Researcher: The target is ribonuclease P protein component.

Target sequence: MLPAASRLTDSADFRSVTKRGRRAGRPRLVVHAVTAGTRDAQPEADPRASRTPATPRVGFVVSKAVGNSVVRHRVARRLRHVAADRLGTLPPGSALVVRALPMAAEASSAELGRDFDAAIRRLGLLGGGRGGDDRATDDRGTGGGG

Starting binder sequence: SIIMMKMLEAVEYTRLANTNPDYKDDALAAALELMDIGLSKRDRREFIRLLRKYGGGGKMQDMVIDMFEDDDQ

Predicted starting complex, target first:
Amino acid sequence: MLPAASRLTDSADFRSVTKRGRRAGRPRLVVHAVTAGTRDAQPEADPRASRTPATPRVGFVVSKAVGNSVVRHRVARRLRHVAADRLGTLPPGSALVVRALPMAAEASSAELGRDFDAAIRRLGLLGGGRGGDDRATDDRGTGGGG
Amino acid sequence: SIIMMKMLEAVEYTRLANTNPDYKDDALAAALELMDIGLSKRDRREFIRLLRKYGGGGKMQDMVIDMFEDDDQ
């Protein structure tokens, strides 16, 4: 479940995402995103606001192009779960808008998750995408004796 | 034109969303599609004008206008 603090509902965030953000399109969804470095943040206008870590915020757009009310609620729920599972990997202060495409109507949660992951990877929103230590080959001995 | 039809569709969804939340995502999706297409300066001004005239007034209209309003204008 996506917490309320991570729901994107502020018009200023929506403007930042659409005007300053980048987009990545996948077959079942489009991600529009902006990072904290490119958003219109107020620096020290309010000292209390500047001390709070900015959690990532994610909004969802599921229009009737995706399907009827039952289909749209199911897709929206799946996308909220996909985003919630990945909140820890998103940069602090980022804002995302996920727009479902008609192919999302038939998509499994796994397919939606793969599209989401590919989109945020393409946008550079995965901080730790490198693959572990390549020099740790001592454990990679002849274990595959087959 | 296809762009004019999409602008009119976005305006109509924006108007409907003022009184029916079931159209909120249609309004946003239509607006985001126009952002993806990239409106000319003339079409953007016309879209904003249509929103102000036919968008029904309210938070959704204000939000969509804010997406398209040029900082220089």

Modeller: Every structure and binding outcome here is a computed prediction, not an experimental measurement.

Researcher: How does D22E/D25I/D26K alter the binder's interaction with the target?

Modeller: The predicted interaction is greatly diminished, with no reliable pose. Binder Asp22 and Asp26 originally form salt bridges with target Lys64, while Asp25 hydrogen-bonds to the target's Val62 backbone. Lysine at 26 may repel Lys64, and isoleucine's side chain cannot hydrogen-bond. The starting design remains the running best.

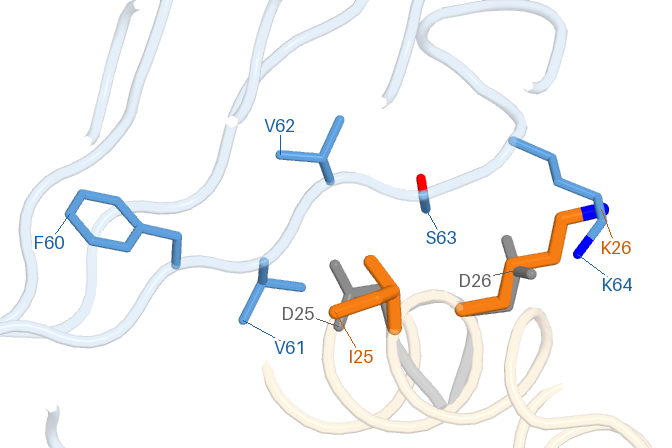
D25I/D26K overlaid on the earlier pose, with old side chains gray, new ones orange and target Phe60 through Lys64 blue. In every panel, a dashed line is a polar contact in that particular model; only those that persist from model to model count as bonds in the text.

Researcher: Is Y23Q/D25W/D66E likely to make the binder stickier?

Modeller: No, it is predicted to be far less sticky, and its placement is uncertain. Binder Tyr23 normally rests against target Lys64, and binder Asp66 pairs with target Arg15. Tryptophan may also be too bulky for Asp25's place beside target Val61 and Val62.

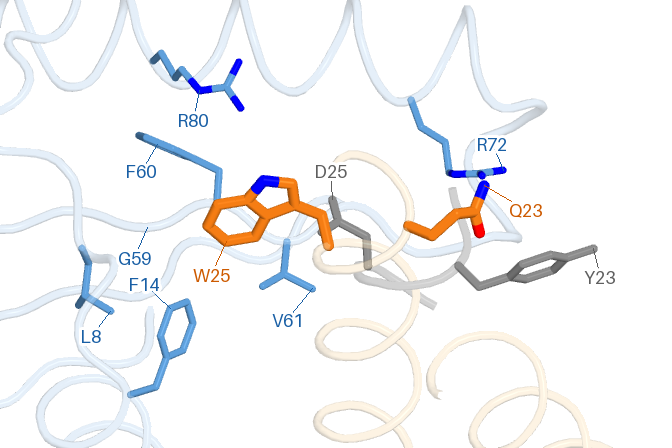
Y23Q/D25W, with target residues including Phe14, Val61 and Arg72.

Researcher: Does the E9K/F47L design still hold onto the target as well?

Modeller: Yes, and even better in the prediction, so it becomes the running best. Neither position, in binder helices 1 and 3, touches the target steadily before or after, so contacts do not explain the gain.

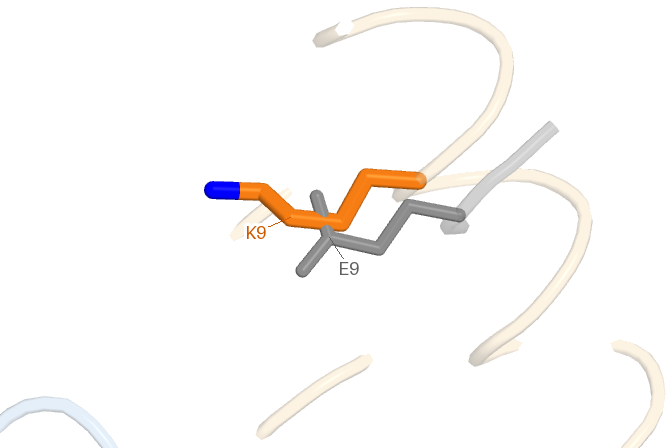
E9K, with no target residue near enough to draw.

Researcher: Would binding be better or worse after Y23V/D36P?

Modeller: Much worse, as modelled, with no dependable pose. Binder Tyr23 contacts target Lys64 in the running best, and binder Asp36 bridges target Arg23 and Arg99. Proline removes that negative charge and may distort helix 2.

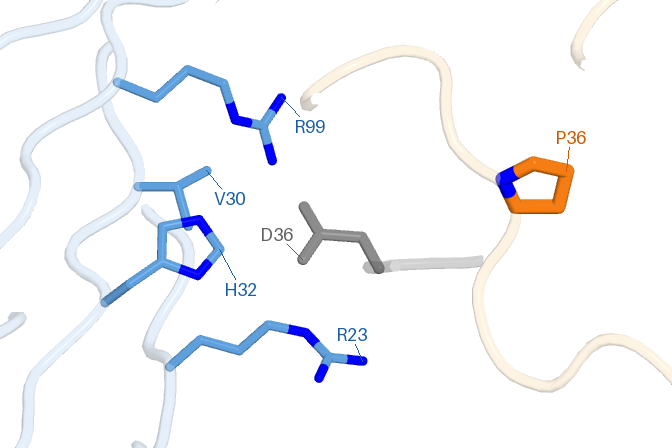
D36P overlaid on the earlier pose, near target Arg23, Val30, His32 and Arg99.

Researcher: What does K24R/M35V/R42A/E69A do to the interaction?

Modeller: The predicted interaction is enhanced, and all four substitutions carry forward. Binder Val35 sits against target Thr18 as methionine does. Binder Ala69 keeps the loop's hydrogen bond to target Lys19, which uses the binder backbone and needs no glutamate. Positions 24 and 42 make no lasting contact, leaving the gain's source unclear.

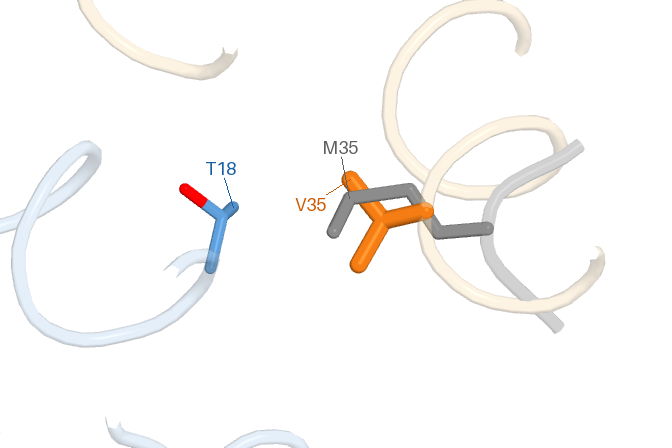
M35V beside target Thr18.

Researcher: Should D22R/L28I/D66S/D71Y make it stickier?

Modeller: No, far less sticky by prediction, and it adopts another pose. Binder position 22 loses its salt bridges to target Lys64 and Arg72, plausibly through charge reversal, and position 66 loses target Arg15. Position 28 leaves target Phe14 and Val61 for Met103, while binder Tyr71 meets target Arg99.

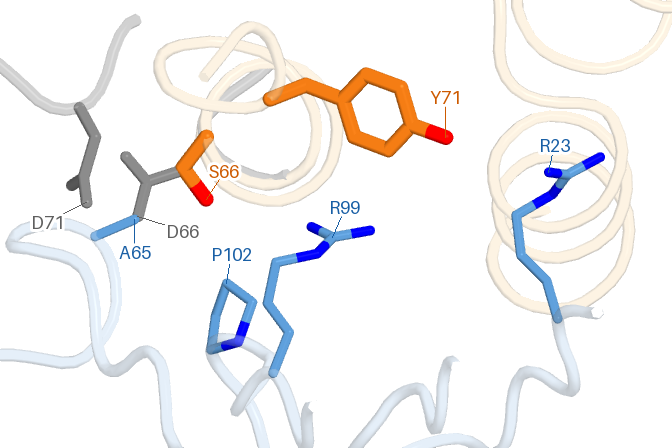
D66S/D71Y with the old binder overlaid on the new pose, near target Arg23, Ala65, Arg99 and Pro102.

Researcher: Does D22Q/A29T/A69E hold on as well as the running best?

Modeller: No, its computed hold is much poorer, and no clear pose emerges. Neutral glutamine cannot replace binder Asp22's salt bridges. Threonine may crowd position 29, where alanine just grazes target Val61, Ser63 and Arg99. Position 69 reverts to its starting glutamate.

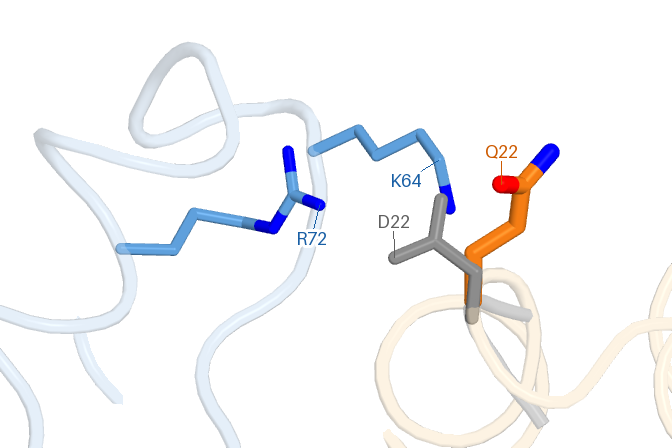
D22Q overlaid on the earlier pose, beside target Lys64 and Arg72.

Researcher: Would D26Y/D36T/F68Q bind better or worse?

Modeller: Far worse, according to the prediction, without a trustworthy pose. Helix 2 gives up Asp26's salt bridge to target Lys64 and Asp36's to target Arg23 and Arg99. That probably matters more than replacing binder Phe68, which only brushes target Lys19.

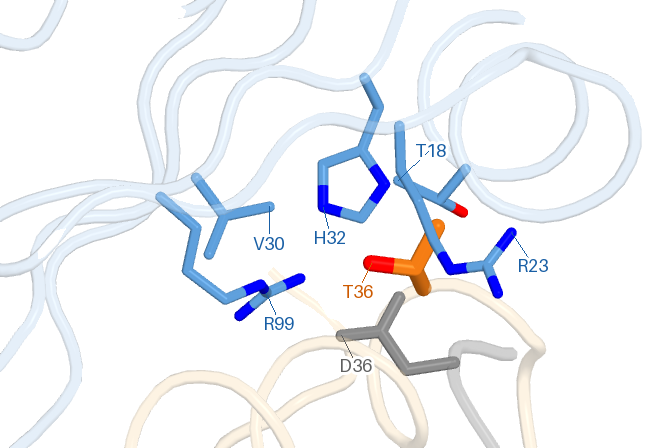
D36T with target Thr18, Arg23, Val30, His32 and Arg99.

Researcher: How does I48V/G57E/Q61R change the interaction?

Modeller: The modelled interaction is enhanced, making this the running best. These positions, in helix 3, a loop and helix 4, have no consistent target contact in either design, and binder Tyr23 loses its packing against target Lys64. The contacts offer no reason for the improvement.

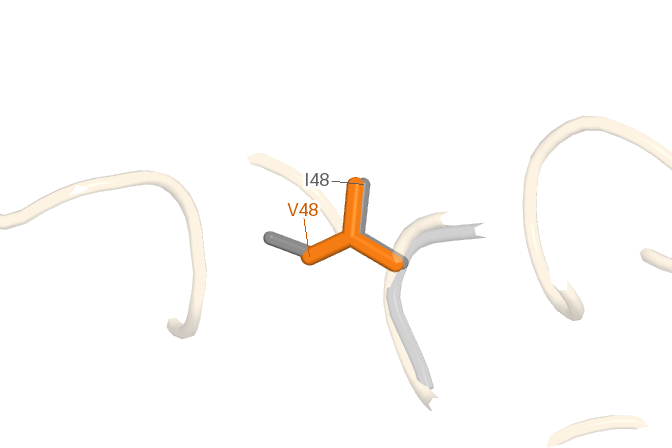
I48V with the old binder overlaid on the new pose and no target residue close enough to show.

Researcher: Is D25F/D26T likely to be stickier?

Modeller: No, it is expected to be much less sticky, with no settled pose. These binder aspartates hydrogen-bond to the target backbone at Val62 and Lys64. Phenylalanine's ring cannot supply that bond, and threonine lacks the charge to pair with Lys64.

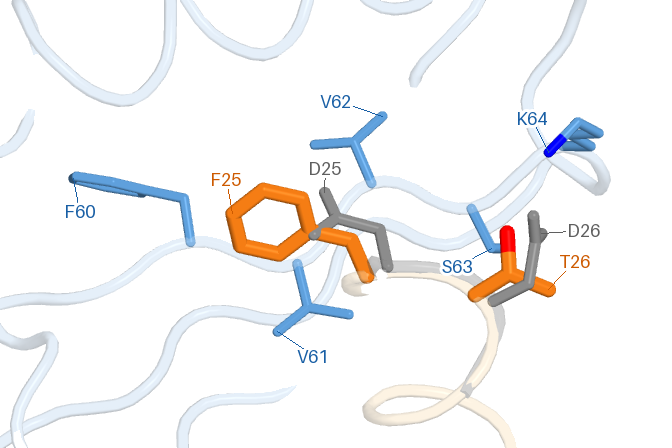
D25F/D26T overlaid on the earlier pose, along target Phe60 through Lys64.

Researcher: Does the binder keep its hold with D26L/D66E/D71E/Q73K?

Modeller: No, the predicted hold is far weaker and the pose unresolved. Leucine removes binder Asp26's polar grip on target Lys64. Glutamate at 66 keeps the charge facing target Arg15, but its extra length may fit poorly. Tail positions 71 and 73 have little or no contact to lose.

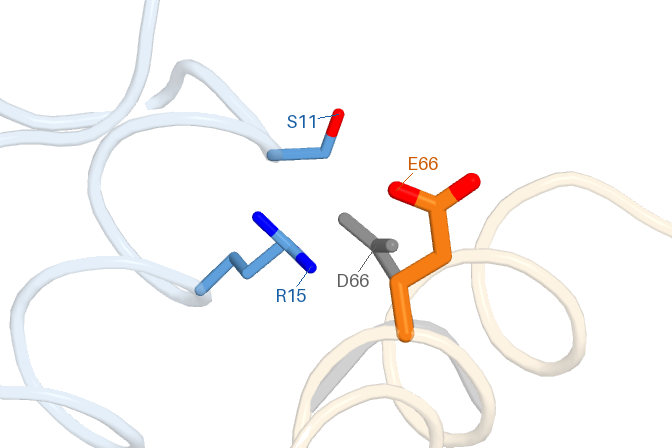
D66E overlaid on the earlier pose, near target Ser11 and Arg15.

Researcher: Is binding better or worse after I2Y/V35Q/G55A/A69E?

Modeller: Worse, as computed. Binder Gln35 adds a hydrogen bond to the target's Thr18 backbone, and binder Asp66 gains a backbone bond to target Lys19, while position 69 keeps its own. However, binder Met63 loses its packing against target Ser11, which may offset those additions. Positions 2 and 55 still make no steady contact.

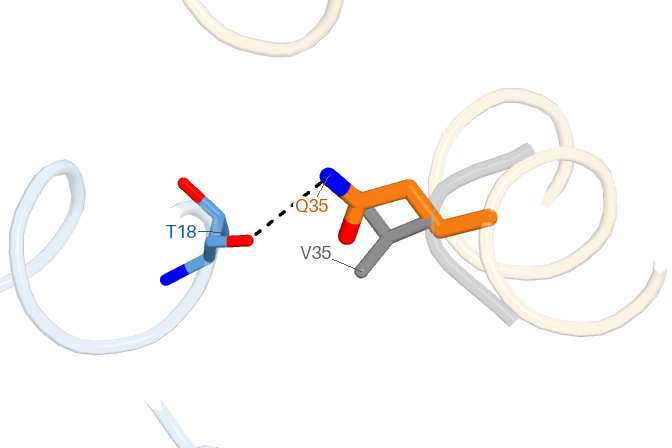
V35Q beside target Thr18.

Researcher: How is the interaction affected by I2F/Y23K/A69L/D70E?

Modeller: It is sharply diminished in the prediction, with no reliable placement. Binder Tyr23 lightly touches target Lys64, so lysine there could bring like charges together. Binder Ala69 and Asp70 lie by target Lys19, where larger side chains might disturb the loop. No single cause is isolated.

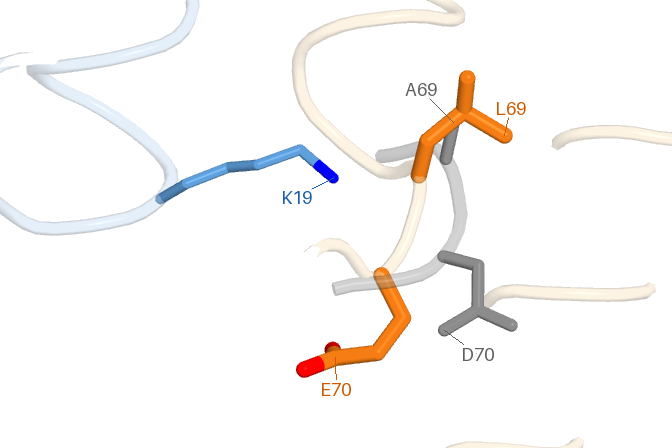
A69L/D70E overlaid on the earlier pose, near target Lys19.

Researcher: Would L28F/L32F/Q73V make the binder stickier?

Modeller: No, it is modelled as far less sticky, and the pose shifts. Binder position 28 moves from target Phe14 and Val61 to Met103, and position 32 from target His32 and Arg99 to Gly25, Arg26 and Pro27. The rings may be too large for the leucines' sites. Position 73 stays unengaged.

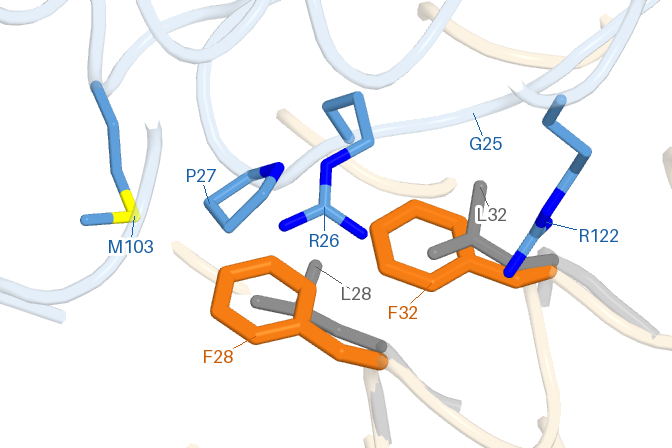
L28F/L32F with the old binder overlaid on the new pose, near target Gly25, Arg26, Pro27 and Met103.

Researcher: Does D22S/Q73N hold on as well as before?

Modeller: No, it is predicted to hold less well. Binder Ser22 retains the backbone hydrogen bond to target Lys64 but loses the salt bridges to Lys64 and Arg72. Position 73 has no stable contact either way, so the missing charge is the likelier cause.

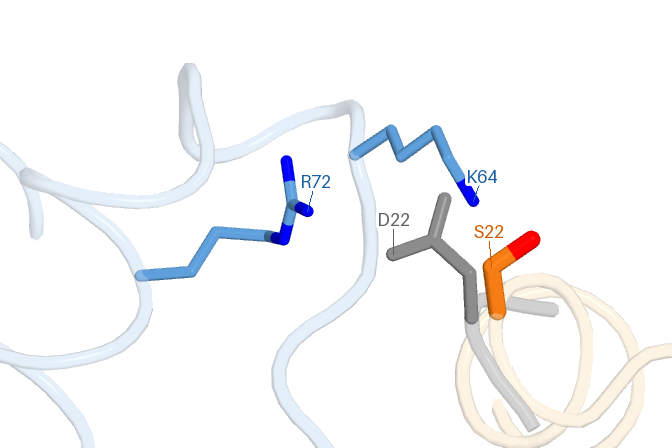
D22S beside target Lys64 and Arg72.

Researcher: Would it bind better or worse with D25V/L28G/D66N/D70N?

Modeller: Much worse, the prediction suggests, and the pose is uncertain. The binder gives up Asp25's hydrogen bond to target Val62, Leu28's hydrophobic contact with target Phe14 and Val61, and the charges near target Arg15 and Lys19. Glycine may also loosen helix 2.

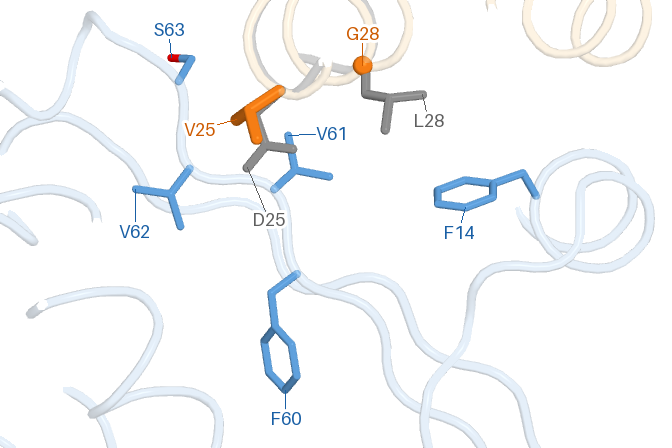
D25V/L28G overlaid on the earlier pose, near target Phe14 and Phe60 through Ser63.

Researcher: How does D25V/D66Q alter the interaction?

Modeller: The computed interaction is greatly diminished, with no convincing pose even though binder Leu28 stays. Valine's side chain cannot bond to the target's Val62 backbone, and glutamine cannot form a salt bridge with target Arg15. Either loss, or both, could be responsible.

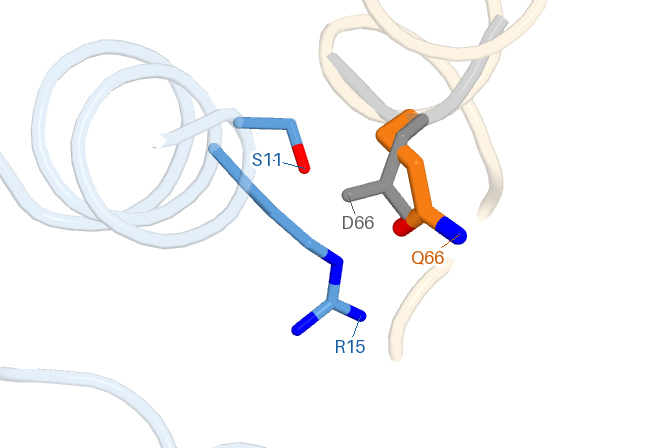
D66Q overlaid on the earlier pose, near target Ser11 and Arg15.

Researcher: Which design is best overall?

Modeller: The one combining E9K/F47L, K24R/M35V/R42A/E69A and I48V/G57E/Q61R. It is predicted to bind far better than the start, with a confidently modelled interface.

Final sequence: SIIMMKMLKAVEYTRLANTNPDYRDDALAAALELVDIGLSKADRRELVRLLRKYGGEGKMRDMVIDMFADDDQ

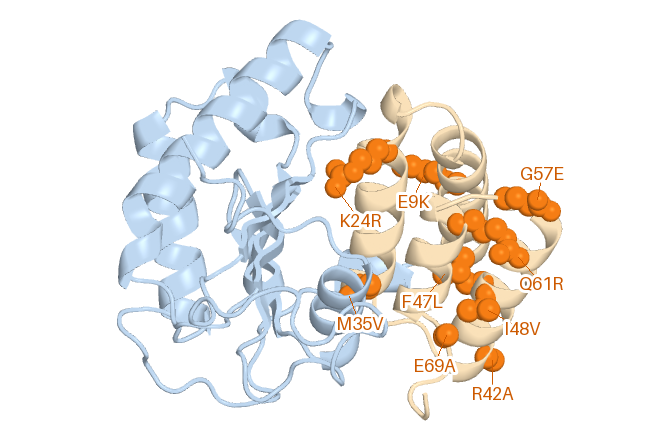
The final complex, with the target pale blue, the binder pale orange and side chains differing from the start as orange spheres.

Researcher: What does this target want from a binder?

Modeller: The predictions favor aspartates facing its basic residues: binder Asp22 for target Lys64 and Arg72, Asp26 for Lys64, Asp36 for Arg23 and Arg99, and Asp66 for Arg15. Binder Asp25 and Asp26 also hydrogen-bond to the target backbone at Val62 and Lys64.

They also favor nonaromatic hydrophobic side chains on helices 2 and 4: binder Leu28 against target Phe14 and Val61, Leu32 against His32 and Arg99, Val35 against Thr18, and Met63 and Met67 around Phe14. Alanine suffices at binder position 69, whose backbone bonds to target Lys19.

They disfavor designs that neutralize or reverse those aspartates, put rings at 28 and 32, or introduce proline or glycine into helix 2, although grouped substitutions leave each individual effect an inference. Every predicted improvement keeps those five aspartates and both leucines, and mostly changes positions without steady target contact.